Scientist: The target is a MafI family immunity protein from Sphingobacterium: MDFEEVNRILFFTKKENIIINTLKSLLSNALLLGVKMECKLIVEEYIKYNEFGLAFEHIVYELGENDIRITNEFYFDLKKIADLMEINEDEYRPMLLKLIS

The starting binder is a nanobody, numbered sequentially along its chain: QVQLVESGGGLVQAGGSLRLSCAASGFIDISSVTGWYRQAPGKEREFVAAITRLLGITYYADSVKGRFTISRDNAKNTVYLQMNSLKPEDTAVYYCAVNTGPSIRVPESYDYWGQGTQVTVSS

Co-folded model of the target and the binder:
Amino acid sequence: MDFEEVNRILFFTKKENIIINTLKSLLSNALLLGVKMECKLIVEEYIKYNEFGLAFEHIVYELGENDIRITNEFYFDLKKIADLMEINEDEYRPMLLKLIS
Amino acid sequence: QVQLVESGGGLVQAGGSLRLSCAASGFIDISSVTGWYRQAPGKEREFVAAITRLLGITYYADSVKGRFTISRDNAKNTVYLQMNSLKPEDTAVYYCAVNTGPSIRVPESYDYWGQGTQVTVSS
Repeated sequence: MDFEEVNRILFFTKKENIIINTLKSLLSNALLLGVKMECKLIVEEYIKYNEFGLAFEHIVYELGENDIRITNEFYFDLKKIADLMEINEDEYRPMLLKLIS
Repeated sequence: QVQLVESGGGLVQAGGSLRLSCAASGFIDISSVTGWYRQAPGKEREFVAAITRLLGITYYADSVKGRFTISRDNAKNTVYLQMNSLKPEDTAVYYCAVNTGPSIRVPESYDYWGQGTQVTVSS
């Protein structure tokens, strides 16, 4: 494995760790806002399988499906990880803006 | 009950392009994932790409990244696989499938499967 390959692997691993930690923090905050324990279990399983997009999507789904009120700070935190994962804000903004109290 | 019908397969020269379609009938949960798998003769079924219904989040096998693009049209209950820069090793029967389980990369997590469409890439 050459130097360029090692650097690519290290960069990818660092990005994955940031995504994992931010998803766990977002999940913790979603639970405090009223998301149910079933969501926690499903999201944690997605993270375990490195299905970070599905983990994120499930949190968004549960917030919208259960009409969970969120704050501007929560929305900003959610957007930060969506941007890191290159998820288009247009897909979730209309639904989630309605939930800001 | 969901029924899936693939279309768009055929014979194409290496370097060419094909667009596969997966049309679904019946109820599809908004939290579902539609995936494409392929199976060449004598080989196991291989993950190709997947897209989530709610947010359109995409996943690709390393072997197809940069060449294949998955997309969806929720109004038509249809998922597309645009295949560019095709190679003889892409020759396979391509299946679409719908998953509501936690893992998109194993065929056992998919609840519904289409009948498949043949893609043949000649050198």

Colleague: Every structure and effect on binding here is computed, not measured.

Scientist: What happens with tyrosine in place of the binder's Leu55 and valine in place of Ile104?

Colleague: Predicted affinity decreases sharply. In the starting design, Leu55 in CDR2 nestles among the target's Phe56, Glu57, Val60, Glu91 and Tyr92, while Ile104 in CDR3 rests against target Glu51 and Leu54. The new design has no reliable placement on the target, and neither replacement can be blamed alone.

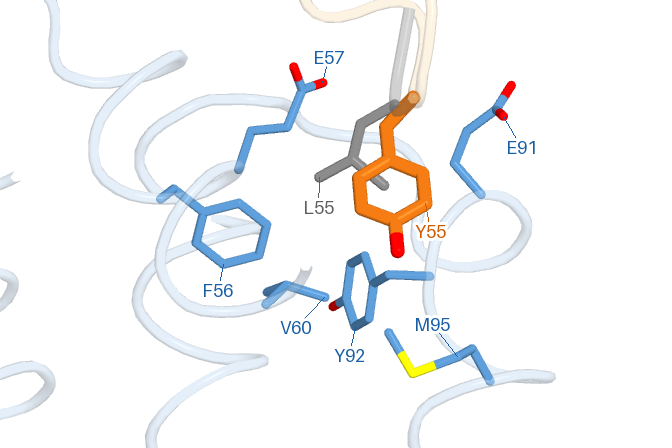
Tyrosine in place of Leu55 near target Phe56, Glu57 and Tyr92, with the old side chain gray, the new one orange and target residues blue. Only one of the repeated predictions is pictured each time, with dashes for its possible hydrogen bonds; the discussion ignores those that don't recur across predictions.

Scientist: And tyrosine in place of Ile30, with tryptophan in place of Leu55?

Colleague: Again there is a large decrease in predicted affinity. Ile30 in CDR1 originally touches target Tyr61, but the new arrangement is too uncertain to read. Tryptophan may crowd the space that leucine fills, though the tyrosine could also contribute.

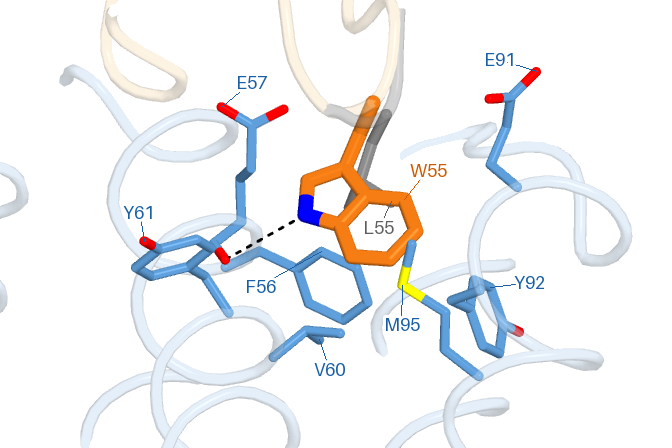
Tryptophan in place of Leu55, with target Phe56, Val60 and Tyr92.

Scientist: What about asparagine in place of the binder's Leu54, with valine in place of Ile104?

Colleague: Predicted affinity decreases steeply, and no dependable complex emerges. The binder's Leu54, in CDR2, lies against target Glu57 and Tyr61. Polar asparagine may cover that surface poorly, but its effect is entangled with the shortening at position 104.

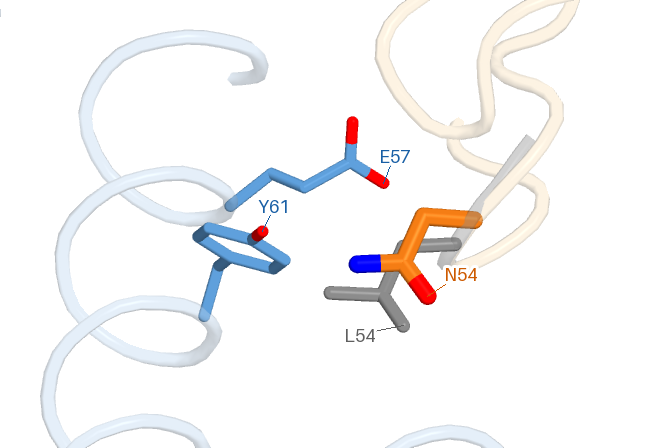
Asparagine in place of binder Leu54, beside target Glu57 and Tyr61.

Scientist: Suppose there is tyrosine in place of both Thr52 and Gly56.

Colleague: That decreases predicted affinity greatly. In the starting CDR2, Thr52 hydrogen-bonds to target Glu57, and Gly56 grazes the same residue. Two aromatic rings may be too much here, although there is no trustworthy structure to show it.

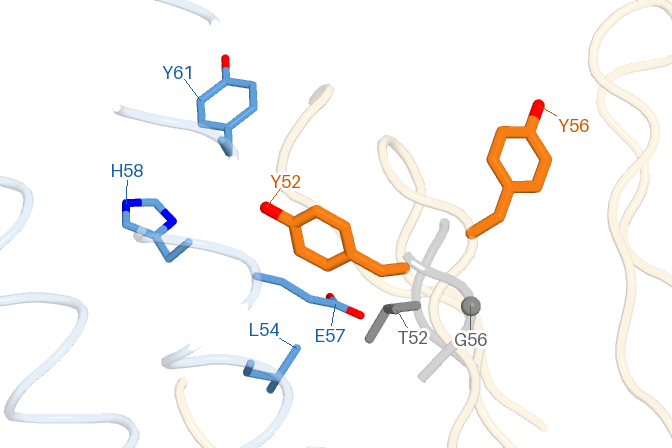
Tyrosines in place of Thr52 and Gly56, near target Leu54, Glu57 and His58.

Scientist: How does arginine in place of Thr52 do by itself?

Colleague: Predicted affinity decreases sharply, and the binder's position becomes uncertain. Arginine could in principle pair with target Glu57, but it is probably too long to reproduce threonine's close hydrogen bond. The starting sequence remains the best design so far.

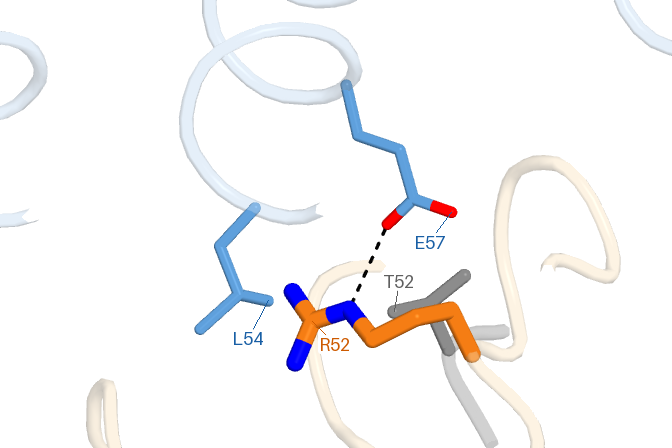
Arginine in place of Thr52, with target Leu54 and Glu57.

Scientist: What comes of arginine in place of Ile30 and serine in place of Thr52?

Colleague: Predicted affinity increases, making this the best design so far, and both replacements carry forward. Position 30 trades contact with target Tyr61 for a salt bridge to target Glu65. Ser52 keeps the hydrogen bond to target Glu57 without pressing against it as threonine does. Elsewhere, the backbone of binder Gly101 gains a hydrogen bond to target Tyr46, and binder Leu55 leaves target Val60. The charge pairing, the smaller side chain or both may help.

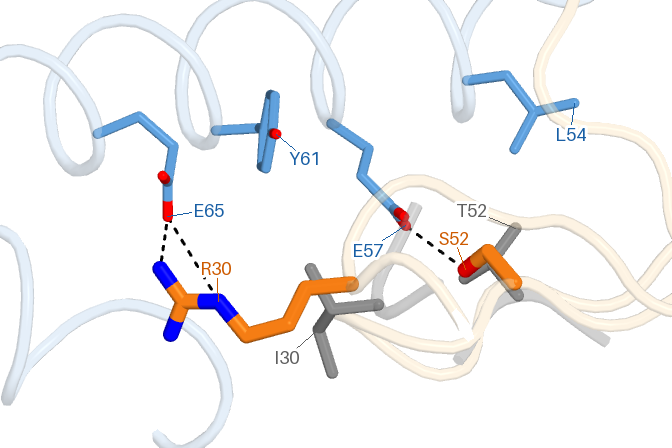
Serine in place of Thr52 and arginine in place of Ile30, with target Glu57, Tyr61 and Glu65.

Scientist: From there, what about isoleucine in place of Leu55 and threonine in place of Ser103?

Colleague: Predicted affinity decreases by a wide margin. Ile55 retains its contact and backbone hydrogen bond with target Glu57 but loses the target's Phe56, Glu91 and Tyr92. In CDR3, Thr103 sits more snugly against target Tyr49 than serine does, while binder Pro102 loses target Tyr46. Isoleucine branches closer to the backbone than leucine, which may spoil the fit, though this pair cannot establish that.

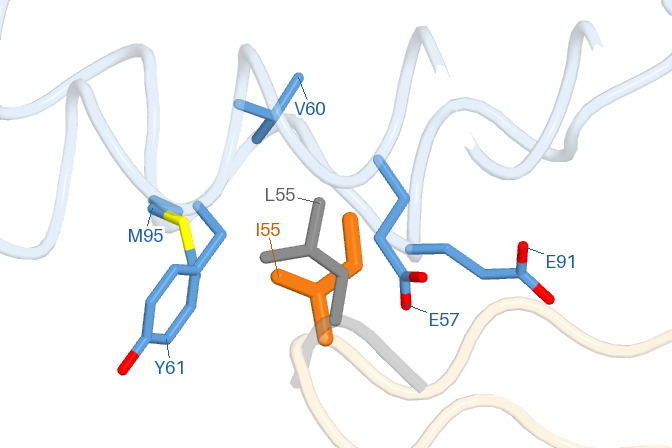
Isoleucine in place of Leu55 near target Glu57, Val60 and Glu91, with the old binder overlaid on the new pose.

Scientist: And leucine in place of Ile57?

Colleague: This increases predicted affinity, so Leu57 joins the best design so far. The CDR2 residue still touches target Gly53 and Ile87 and now reaches target Leu54 too. The binder's own Leu54 gains a backbone hydrogen bond to target Glu57, while the bond from binder Gly101 disappears. Leucine and isoleucine are the same size, so shape is the likely reason.

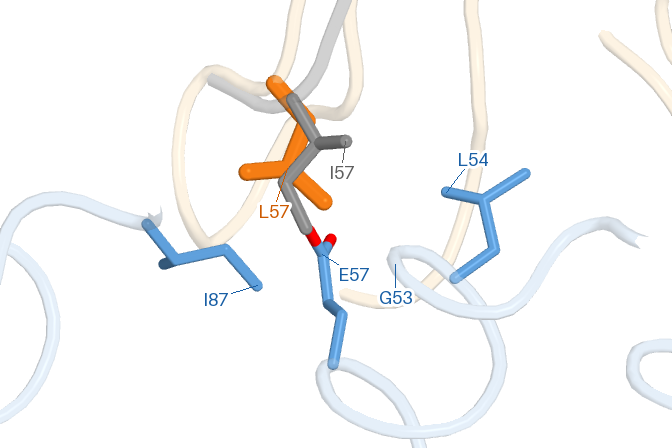
Leucine in place of Ile57, among target Gly53, Leu54 and Ile87.

Scientist: What do isoleucine in place of Ser31 and threonine in place of Ser52 do?

Colleague: Together they decrease predicted affinity substantially. Ser31 in CDR1 rests on target Tyr61, whereas Ile31 finds no lasting partner. The binder's Asp29 and Arg30 also lose that tyrosine, and the salt bridge to target Glu65 breaks. Thr52 keeps its hydrogen bond and adds packing against target Leu54 and Glu57, and binder Ile104 gains a backbone hydrogen bond to target Glu51, but these evidently do not compensate.

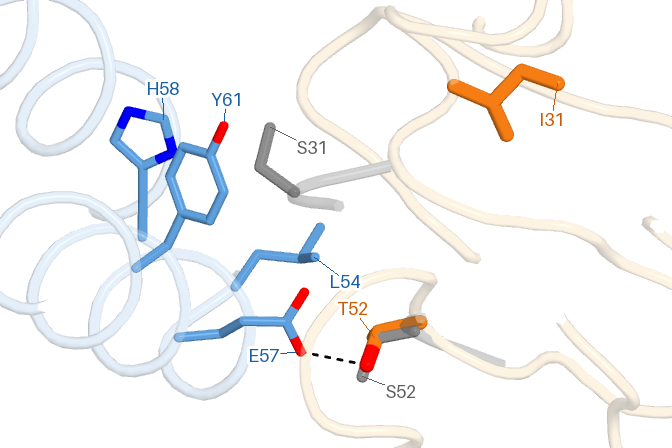
Threonine in place of Ser52 and isoleucine in place of Ser31, with target Glu57, His58 and Tyr61.

Scientist: What if threonine in place of Ser52 is the only replacement?

Colleague: The decrease in predicted affinity is still large. Both residues hydrogen-bond to target Glu57, but threonine also presses against it, and the salt bridge from the binder's framework Arg72 to target Glu91 is lost. The extra methyl group may nudge the binder out of position. Here the preference for serine is isolated.

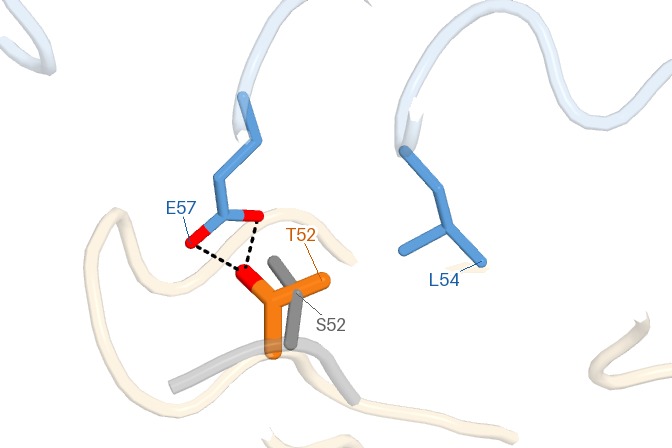
Threonine in place of Ser52, beside target Leu54 and Glu57.

Scientist: How about leucine in place of Tyr59?

Colleague: Predicted affinity decreases. Tyr59 in CDR2 lies against target Leu54, while leucine only brushes target Glu51. The binder's Leu54 also loses target Val60. Leucine probably lacks the reach of an aromatic side chain here.

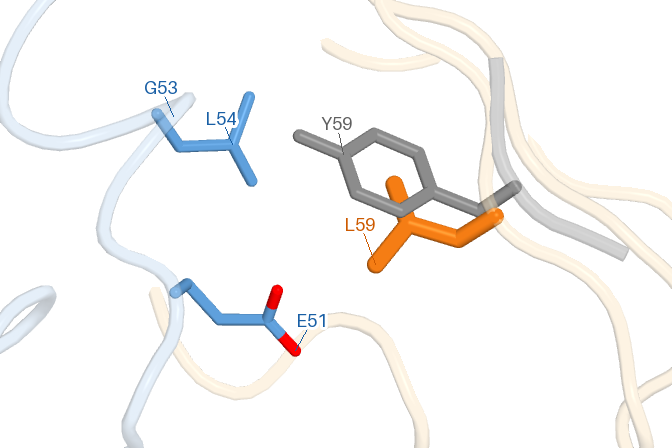
Leucine in place of Tyr59, with target Glu51, Gly53 and Leu54.

Scientist: And glycine in place of Ser52, with tryptophan in place of Ser103?

Colleague: A steep decrease in predicted affinity follows, with no convincing bound arrangement. Glycine removes the hydroxyl available to target Glu57, and tryptophan adds much bulk where Ser103 meets target Tyr49. Either could be responsible.

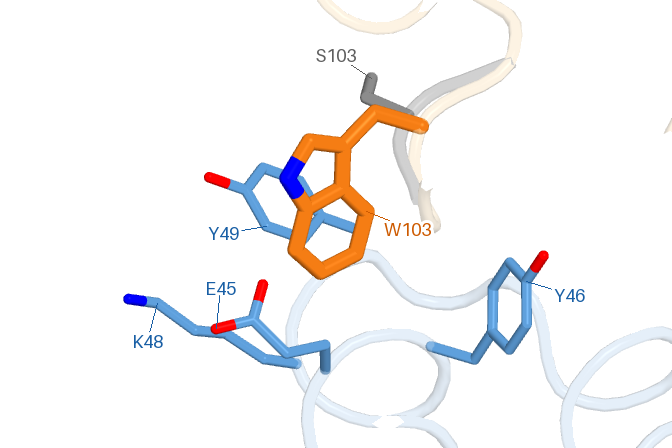
Tryptophan in place of Ser103 near target Glu45, Tyr46 and Tyr49, with the variant overlaid on the earlier design's pose.

Scientist: What does methionine in place of the binder's Leu54 do?

Colleague: It decreases predicted affinity. Both side chains touch the target's Glu57, Val60, Tyr61 and Met95, and the backbone hydrogen bond to Glu57 persists, so the contacts do not explain the difference.

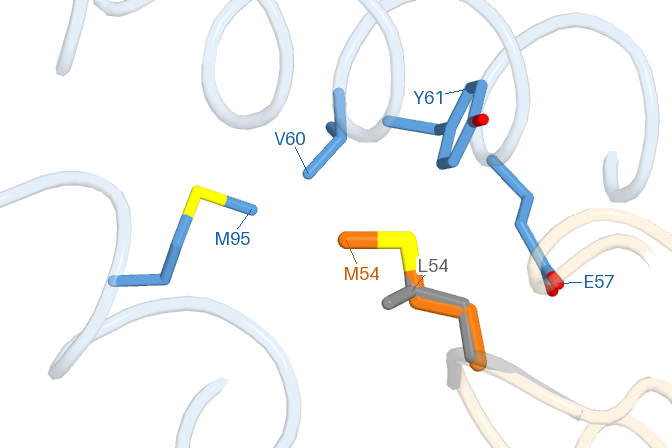
Methionine in place of binder Leu54, among target Glu57, Val60, Tyr61 and Met95.

Scientist: What about valine in place of Ile104 and leucine in place of Val106?

Colleague: Predicted affinity increases, and both CDR3 replacements enter the best design so far. Val104 gives up target Leu54 but stays against target Glu51 and adds a backbone hydrogen bond to it. Leu106 skims target Tyr49, where valine has no consistent contact.

CDR1 changes partners too. Arg30 hydrogen-bonds to target Tyr46 and makes a backbone hydrogen bond with target Tyr61, while Ser31 bonds to target His58. In exchange, Arg30 loses its salt bridge and its packing against that Tyr61, and binder Asp29 loses its bond to the same tyrosine. The benefit may come from this wider rearrangement, and neither replacement earns sole credit.

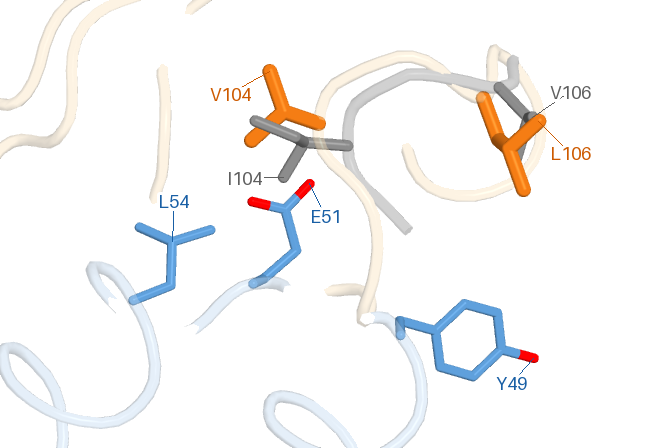
Valine in place of Ile104 and leucine in place of Val106, with target Tyr49, Glu51 and Leu54.

Scientist: How does the design fare with leucine in place of Asp29 and glutamate in place of Gly56?

Colleague: Its predicted affinity decreases greatly. Leu29 loses aspartate's faint contact with target Tyr61, and the hydrogen bonds from binder Arg30 and Ser31 vanish. Glu56, like glycine, only grazes target Glu57, but it brings a like charge nearby. Repulsion and a disturbed CDR1 are both plausible causes.

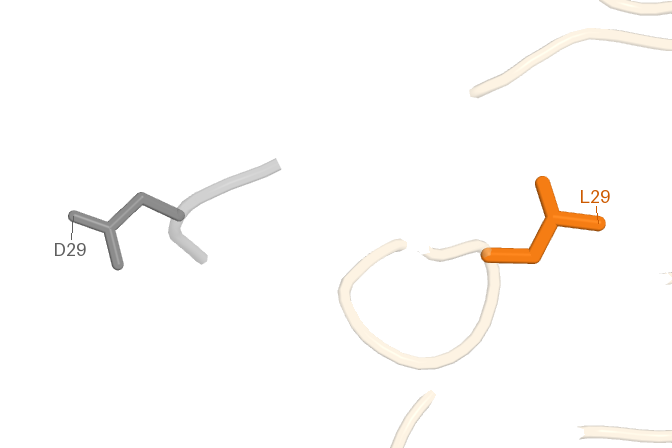
Leucine in place of Asp29, with the old binder overlaid on the new pose and no target residue near enough to draw.

Scientist: And methionine in place of binder Leu54, with tryptophan in place of Tyr59?

Colleague: Predicted affinity is essentially unchanged, so neither is kept. Met54 preserves leucine's contacts. Tyr59 by now only brushes target Glu51 and Leu54, whereas tryptophan hydrogen-bonds to the first and rests on the second. Binder Val104 loses its backbone bond, and binder Asp29 bonds to target Tyr61 but approaches the negative charge of target Glu65. Gains and losses may cancel.

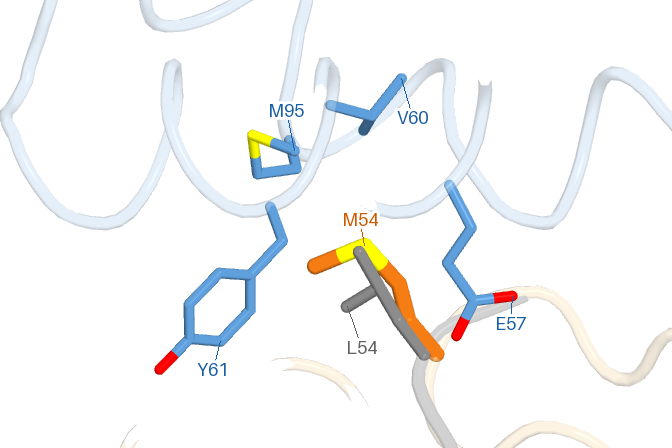
Methionine in place of binder Leu54, with target Glu57, Val60, Tyr61 and Met95.

Scientist: What follows from leucine in place of Asn99?

Colleague: Predicted affinity stays about level, and the best design so far stands. Asn99 in CDR3 has no regular target partner, and leucine only just reaches target Tyr46 and Leu54. CDR1 swaps its newer hydrogen bonds for its earlier contacts with target Tyr61 and Glu65, suggesting that it has two comparable arrangements.

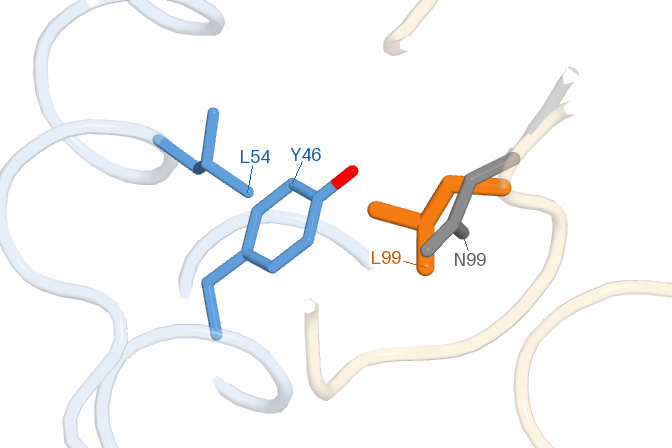
Leucine in place of Asn99, near target Tyr46 and Leu54.

Scientist: And proline in place of Asp29, with phenylalanine in place of Leu55?

Colleague: Predicted affinity decreases sharply. Phe55 keeps leucine's contacts and adds target Val60, but the neighboring binder Leu54 loses its backbone bond to target Glu57. Pro29 loses the light touch on target Tyr61, and binder Arg30 leans on that tyrosine while losing its hydrogen bonds. The ring's bulk or proline's rigidity may distort the loops.

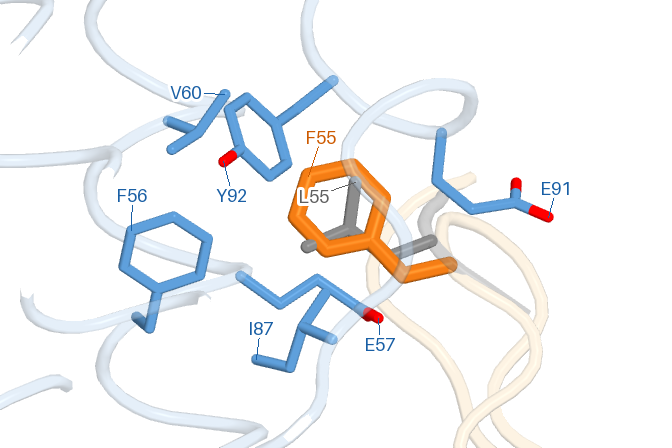
Phenylalanine in place of Leu55, among target Phe56, Val60, Glu91 and Tyr92.

Scientist: Which design is best overall?

Colleague: The one combining Arg30, Ser52, Leu57, Val104 and Leu106. Its predicted affinity increases greatly over the start, and its interface is modelled with confidence. Its sequence is: QVQLVESGGGLVQAGGSLRLSCAASGFIDRSSVTGWYRQAPGKEREFVAAISRLLGLTYYADSVKGRFTISRDNAKNTVYLQMNSLKPEDTAVYYCAVNTGPSVRLPESYDYWGQGTQVTVSS

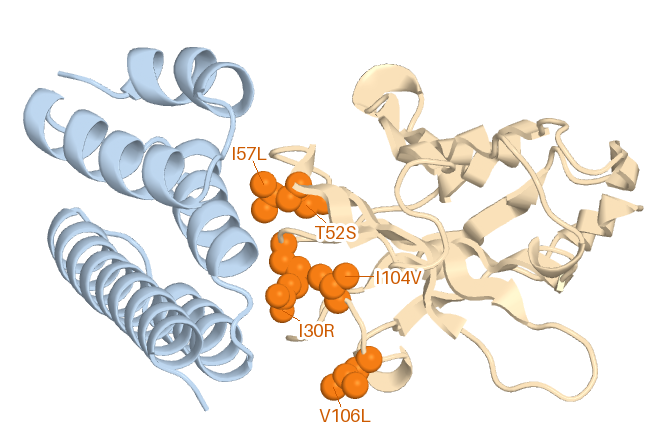
The whole final complex, with the target pale blue, the binder pale orange and side chains that differ from the start as orange spheres.

Scientist: So what does this target want from a binder?

Colleague: The predictions favor a CDR2 fitted closely around target Glu57. That means a small hydrogen-bonding serine at binder position 52 and leucines at 54 and 55, which make backbone bonds with that glutamate and between them cover target Phe56, Val60, Tyr61, Tyr92 and Met95. Leucine is preferred at binder position 57, and an aromatic residue appears to suit 59.

Around this core, the favored design has polar Arg30 and Ser31 facing target Tyr46, His58 and Tyr61, Val33 against target Leu54, and Arg72 paired with target Glu91. In CDR3, Pro102 lies on target Glu45 and Tyr49, and Val104, favored together with Leu106, meets target Glu51.

The predictions argue against threonine or arginine at binder position 52, methionine alone at 54 and leucine at 59. Every design replacing the binder's Asp29, Ser31, Leu55, Gly56 or Ser103 also fares far worse, although always with a second replacement present. They favor close fit and preserved hydrogen bonds over added bulk.